Student: The target is a WXG100 family type VII secretion target from Streptomycetaceae: MSDMGISVTYSGLTTAADGIGTSAQHIASHLEDVKQHVNRVVATWEGAAKEAYAPKQAEWNRHAAHLHETLLKVEKAVREAAEHYHHTDKRNADRWR

The starting minibinder is: DDDDDDDDDDEEERKKRKKKMKKMKSLLKSLKGENKLNIYSLRKLASEISKEVVKKAKTKSEDVTSDIKKLKKAKKNMNKDFKQILKLFKIILQ

This is the structural model for those sequences.
């Protein structure tokens, strides 16, 4: 039976995996940029206001790290899926030779 | 790199490949959900933090105004990345 719901090829999955990897690097850089610009402004604050920010920065760091980890897992899973289709395509081509 | 040609003739091996691919698709759907939750949390935090930063900047020195502009640009870049990630998931799971 055809694989309904996913229209994928080796090159399509490989391209998506590359895109995920590139996006993971870009998002990590831009999340760091947001953090650094906030820190520069917060550095001018005093006392309780500055301390109230600390738990929000901790929450930011936690979600940023988890997003990065999850994106790397997605990239790996997509590349493994692409290898699976590559193996199947190569065998079918050999059969017709 | 050695391909094993007996895979073509083995119905049980075909079932194993289908099961492995089904597990892979399920994993990708779960990771998509985790990504969406983290993206939502980061967008919410960025909005909350940005509002507080602007609110507490009562006296606008050039340095503070410049940092707020850079923060807004960084948020724009961040949101562009989030859109790209979600687009890639649509392609992968389409």
């Amino acid at each position: 039976m055809s694989d309904m719901g996913i229209s994928v090829t080796y090159s399509g999955l490989t391209t998506a995996a590359d895109g995920i990897g590139t996006s993971a690097q870009h998002i990590a850089s831009h999340l760091e940029d947001v953090k650094q610009h906030v820190n520069r402004v917060v550095a001018t604050w005093e006392g309780a206001a500055k301390e109230a920010y600390a738990p929000k920065q901790a929450e930011w760091n936690r979600h940023a790290a988890h997003l990065h980890e999850t994106l790397l897992k997605v990239e790996k899973a997509v590349r493994e899926a692409a290898e699976h289709y590559h193996h199947t395509d190569k065998r079918n081509a050999d059969r017709w030779r | 790199d050695d391909d094993d040609d007996d895979d073509d003739d083995d119905e049980e091996e075909r079932k194993k490949r289908k099961k492995k691919m089904k597990k892979m698709k399920s994993l990708l759907k779960s990771l998509k959900g985790e990504n969406k939750l983290n993206i939502y949390s980061l967008r919410k935090l960025a909005s909350e933090i940005s509002k507080e930063v602007v609110k507490k900047a009562k006296t606008k020195s050039e340095d503070v105004t410049s940092d707020i502009k850079k923060l807004k640009k960084a948020k724009k870049n961040m949101n562009k990345d989030f859109k790209q990630i979600l687009k890639l998931f649509k392609i992968i799971l389409q």

All structures and binding outcomes here are computed rather than measured.

What does A74->Y do to the binder?

Tutor: This candidate is expected to be a much weaker binder. A74, in the binder's second helix, sits against target D33 and V34. Tyrosine yields no reliable model of the complex, perhaps because its ring lacks room.

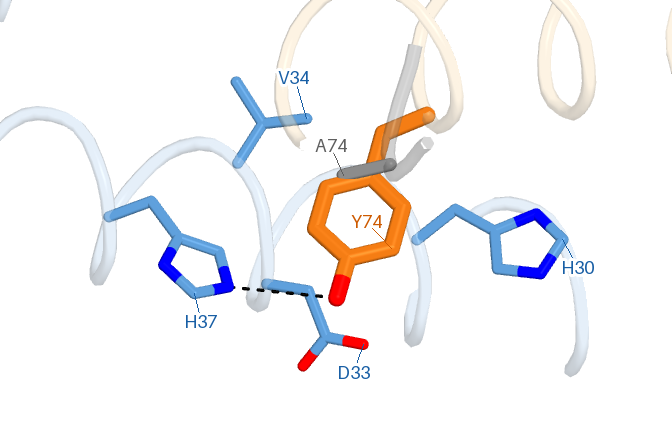
A74->Y is shown with the old side chain gray, the new one orange, and target H30, D33, V34 and H37 blue. Only one of the repeated predictions is pictured each time, with dashes for its possible hydrogen bonds; the text follows the consensus of the predictions, so the two can differ.

Student: And I49->M, in the first helix?

Tutor: A stronger binder is expected. Methionine keeps isoleucine's contacts with target V38, Y53 and K56, reaches W60, and adds a backbone hydrogen bond to Y53. Its longer, flexible chain probably fits this largely hydrophobic patch better. This candidate becomes the reference, the design that substitutions are made on and compared with.

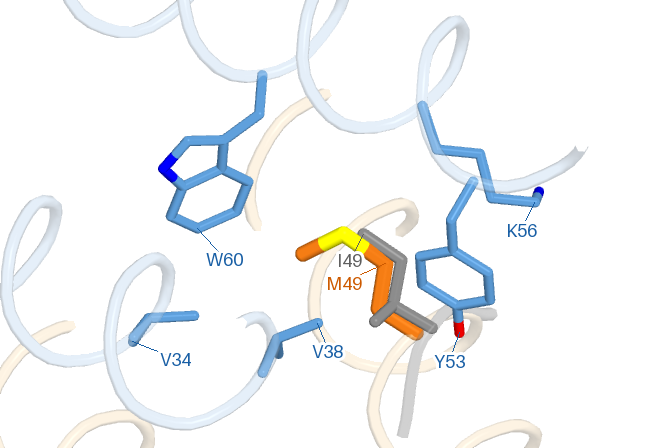
I49->M is shown with target V38, Y53, K56 and W60.

Student: What about D67->I, in the second helix?

Tutor: It is expected to bind about as well as the reference. Aspartate forms a hydrogen bond with target H37 and a salt bridge with R40, while isoleucine rests against both and V41. The added packing may offset the lost polar bonds. D67 stays.

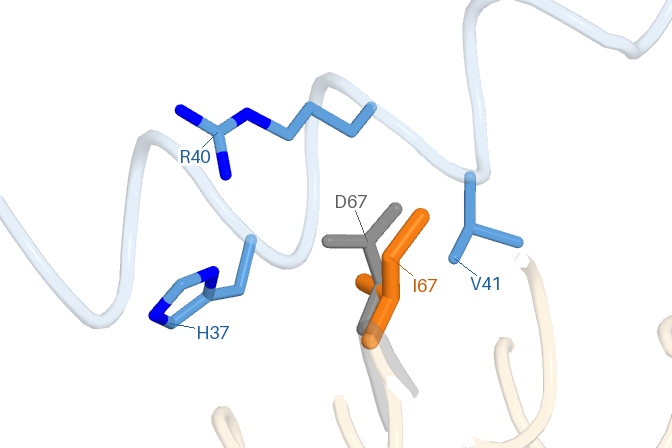
D67->I appears beside target H37, R40 and V41.

Student: How do R17->E and A74->F fare together?

Tutor: They are expected to make a far weaker binder. In the first helix, R17 lies against target H84, whereas glutamate only grazes H84 and T88. Phenylalanine at 74 keeps target V34, loses D33 and reaches H30, L31 and W60. Its ring may wedge the helices apart, though neither substitution can be blamed alone.

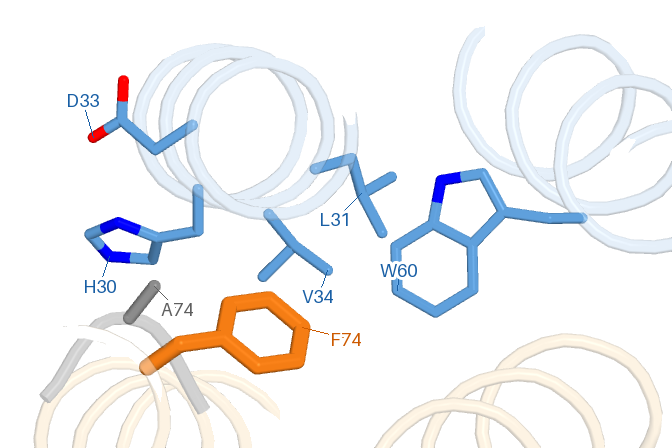
A74->F is shown among target H30, L31, D33, V34 and W60.

Student: What happens with D5->S?

Tutor: Predicted binding is essentially unchanged, and D5 stays. Neither residue makes lasting contact with the target from this loop near the binder's N-terminus.

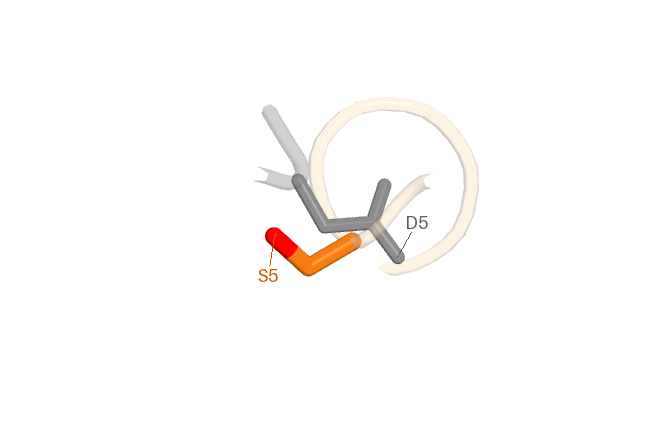
D5->S is shown with the old binder laid onto the new pose and no target residue nearby.

Student: And M78->F, in the second helix?

Tutor: Expect a much weaker binder. Methionine touches target L31, and phenylalanine adds V34 and W60, but binder M24, L28 and N38 lose contacts. A rigid ring here may disturb how the first helix sits.

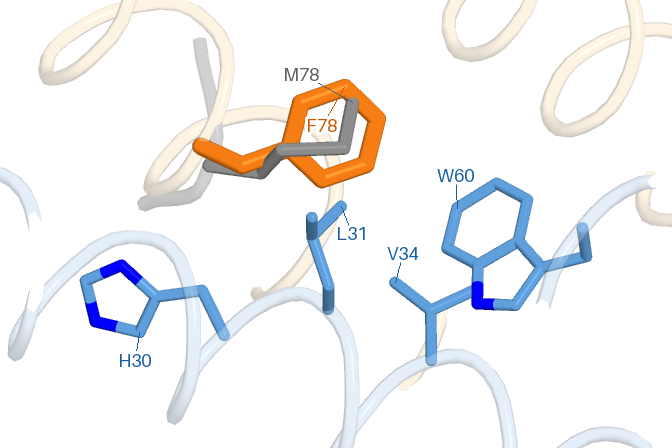
M78->F appears with target H30, L31, V34 and W60.

Student: What do R17->L and E34->A do?

Tutor: This candidate is expected to be a far weaker binder. In the reference, R17 meets target H84, close to the like-charged R91, and E34 hydrogen-bonds to target H66. The candidate has no dependable placement, so the contacts cannot show which substitution is responsible.

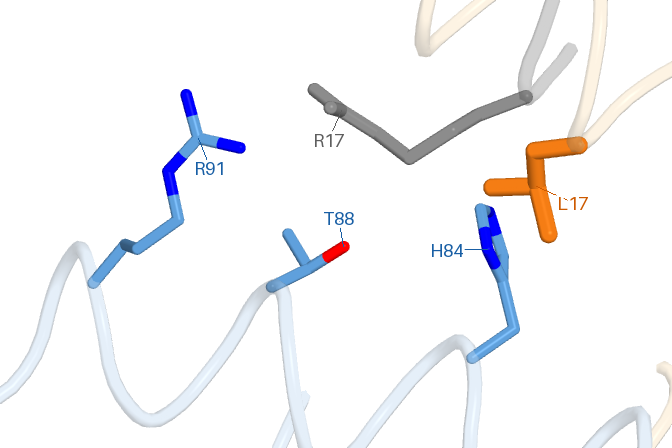
R17->L is laid onto the reference pose beside target H84, T88 and R91.

Student: What about A74->S?

Tutor: A much weaker binder is expected. Alanine nestles against target D33 and V34, while serine only brushes them and H30. Serine is hardly larger, so its hydroxyl may be poorly accommodated beside the valine. This position seems to need something both small and nonpolar.

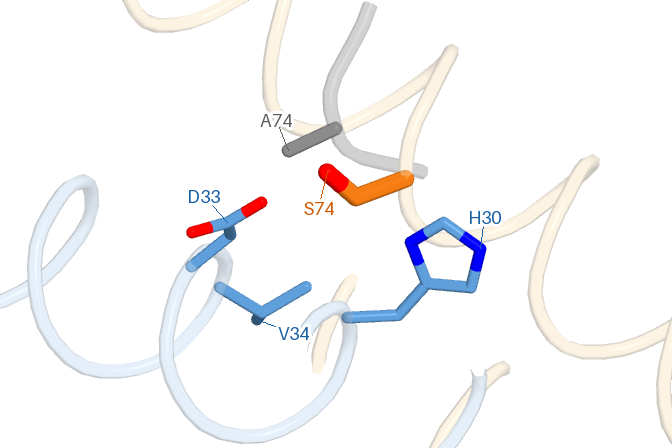
A74->S is shown with target H30, D33 and V34.

Student: And D81->N with F89->V, both in the second helix?

Tutor: Together they are expected to give a far weaker binder. D81 touches target H26 and I27 and hydrogen-bonds to H30 and the I27 backbone. In the candidate the binder shifts, leaving asparagine against target G19 and I20, and valine loses phenylalanine's contact with target V74. Either the lost polar anchor or the lost bulk could be responsible.

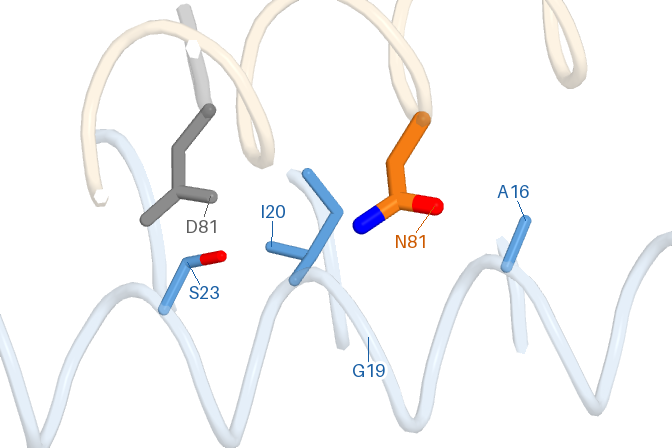
D81->N appears near target G19, I20 and S23, with the old binder laid onto the new pose.

Student: How does I39->M do?

Tutor: It is expected to be a comparable binder, so I39 stays. Both side chains reach from the first helix to target L67, which seems to accept either hydrophobic shape.

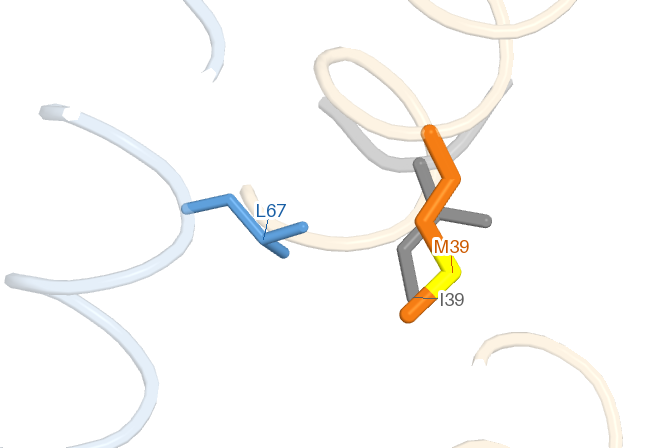
I39->M is shown beside target L67.

Student: What about L88->K, late in the second helix?

Tutor: Little change in binding is expected. Leucine covers target G19 and I20. Lysine still lies against G19 and hydrogen-bonds to its backbone and to target S23, plausibly compensating for the lost packing. L88 is retained.

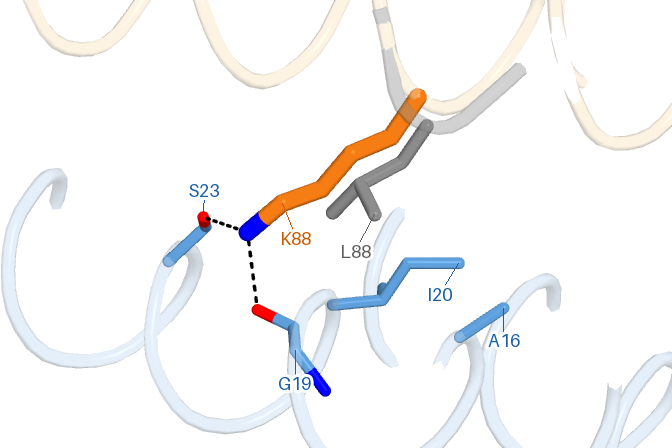
L88->K appears with target A16, G19, I20 and S23.

Student: And L31->R with I68->Y?

Tutor: That candidate is expected to be a weaker binder. Binder L31, in the first helix, rests on target T70, K73 and V74. Arginine keeps T70 and V74 but brings a positive charge near K73. In the second helix, I68 skims target V41, while tyrosine finds no steady partner. Charge repulsion is a plausible cause, though it is not isolated.

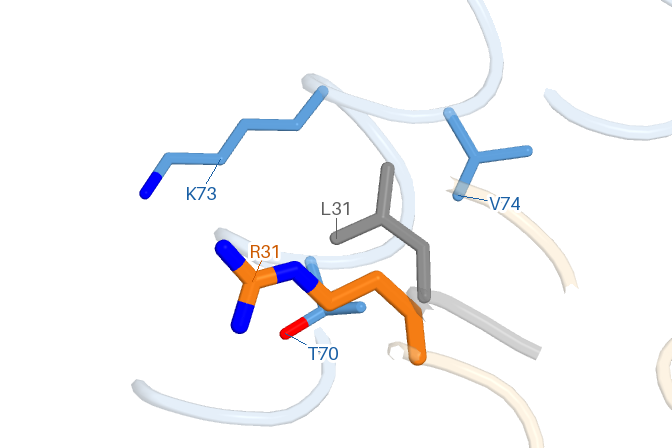
L31->R is shown with target T70, K73 and V74.

Student: What does M24->T do?

Tutor: Binding is expected to stay about level. Methionine, in the first helix, contacts target E80 and A81, while the shorter threonine hardly reaches A77 and A81. That packing seems dispensable, but the reference keeps M24.

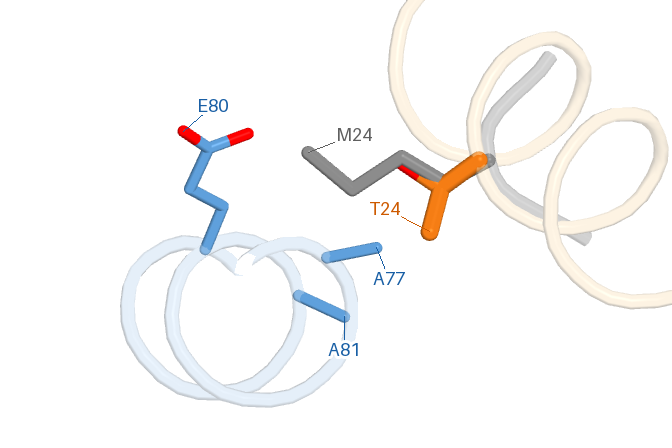
M24->T appears beside target A77, E80 and A81.

Student: And N38->L, in the same helix?

Tutor: It is expected to be a much weaker binder. Asparagine hydrogen-bonds to target H63 and touches L67. Leucine's side chain cannot make that bond, which may be why no convincing complex emerges.

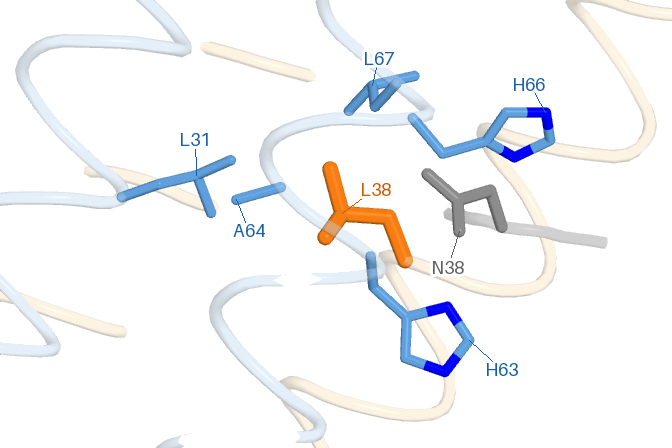
N38->L is laid onto the reference pose near target H63, H66 and L67.

Student: What if N35->A accompanies N38->L?

Tutor: Again, a far weaker binder is expected. Binder N35 normally lies against target L67 and T70, but this candidate cannot be placed reliably. Trimming it to alanine does not rescue N38->L.

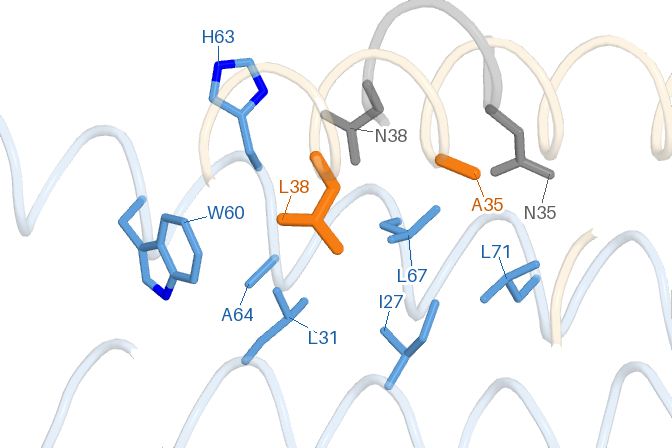
N35->A and N38->L are laid onto the reference pose near target H63, A64, L67 and L71.

Student: How about L42->I, also in the first helix?

Tutor: The expectation is a weaker binder. Both residues contact target L31, W60, H63 and L67, so those contacts do not explain it. Isoleucine branches closer to the backbone and may fit less comfortably.

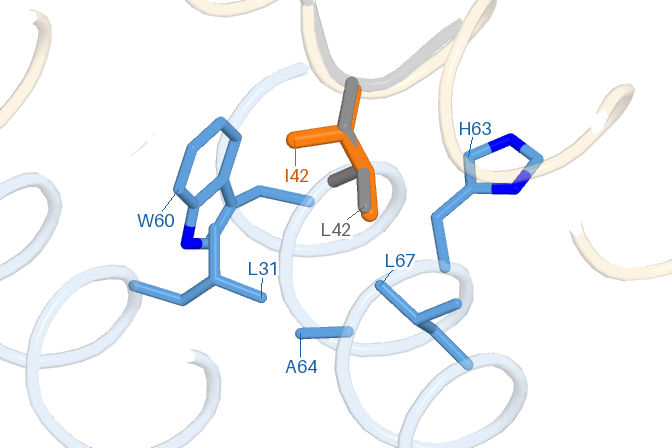
L42->I is shown among target L31, W60, H63 and L67.

Student: And L42->S?

Tutor: This is expected to be a much weaker binder, with no trustworthy bound arrangement. Small, polar serine would probably leave a gap where leucine fills the space among target L31, W60, H63 and L67.

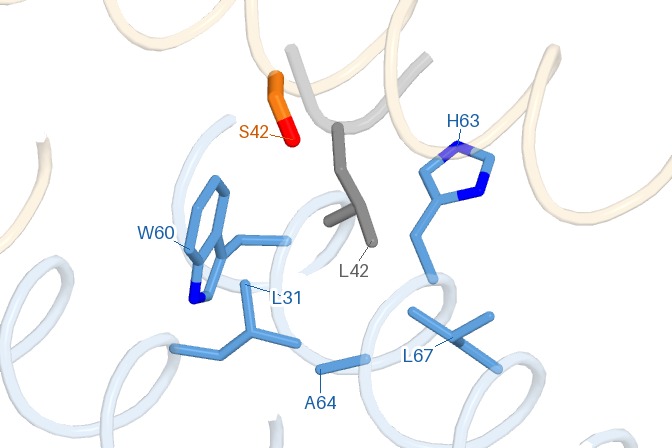
L42->S is laid onto the reference pose among target L31, W60, H63 and L67.

Student: What about N35->A with D81->E?

Tutor: This candidate is expected to be a stronger binder, and becomes the reference. Alanine only grazes target L67 and T70, where asparagine made fuller contact. Glutamate stays against target H26 and I27 but hydrogen-bonds to S23 in place of H30 and the I27 backbone. Binder E34 also moves its hydrogen bond from target H66 to T70. The longer acid at 81 may suit this polar patch, but the credit belongs to the pair.

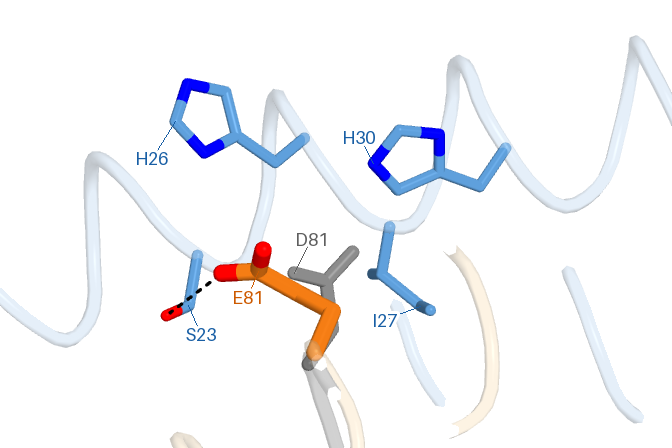
D81->E appears with target S23, H26, I27 and H30.

Student: And E34->Q with L71->D?

Tutor: A weaker binder is expected. Glutamine loses E34's hydrogen bond to target T70 and scarcely touches it. In the second helix, L71 covers target V34 and V38, whereas aspartate contacts H37, with a backbone hydrogen bond. Putting a charge near those valines is probably costly, though either substitution may contribute.

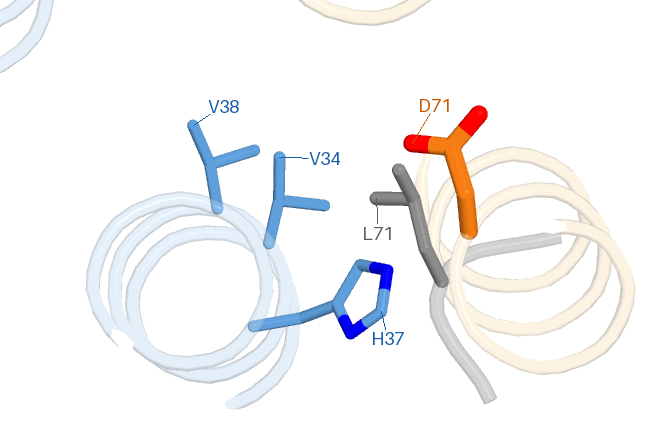
L71->D is shown with target V34, H37 and V38.

Student: Which design is best overall?

Tutor: The one carrying I49->M, N35->A and D81->E, which is expected to be a much stronger binder than the start: DDDDDDDDDDEEERKKRKKKMKKMKSLLKSLKGEAKLNIYSLRKLASEMSKEVVKKAKTKSEDVTSDIKKLKKAKKNMNKEFKQILKLFKIILQ

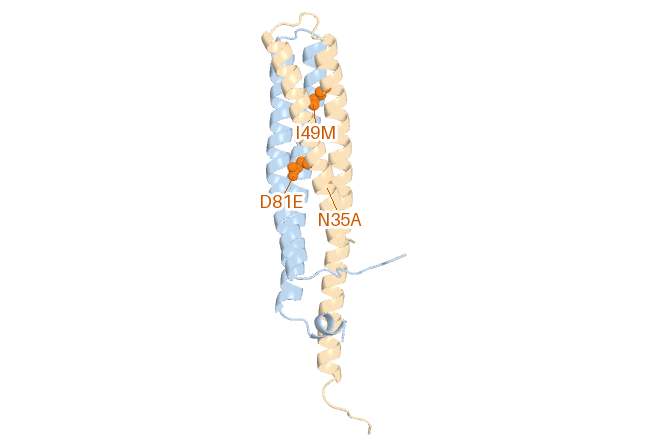
The final complex shows the target pale blue, the binder pale orange, and the substituted side chains as orange spheres.

Student: What does this target want from a binder?

Tutor: The predictions favor two helices laying well-fitted nonpolar side chains along the target's helices. Around target W60, they prefer leucine at binder position 42 and methionine at 49. Along target L31, V34 and V38, they favor flexible methionine at 78, small alanine at 74 and probably leucine at 71.

Polar partners matter too: binder N38 for target H63, and binder E81, introduced together with A35, for target S23. Binder L31, E34 and F89 seem worth keeping, although that evidence comes from paired substitutions. Binder positions 5, 24, 39, 67 and 88 tolerate the replacements tried.

On the binder, the predictions disfavor aromatic rings at 74 or 78, serine at 42 or 74, isoleucine at 42 and leucine at 38. Less certainly, they also disfavor a positive charge at 31 or an acid at 71.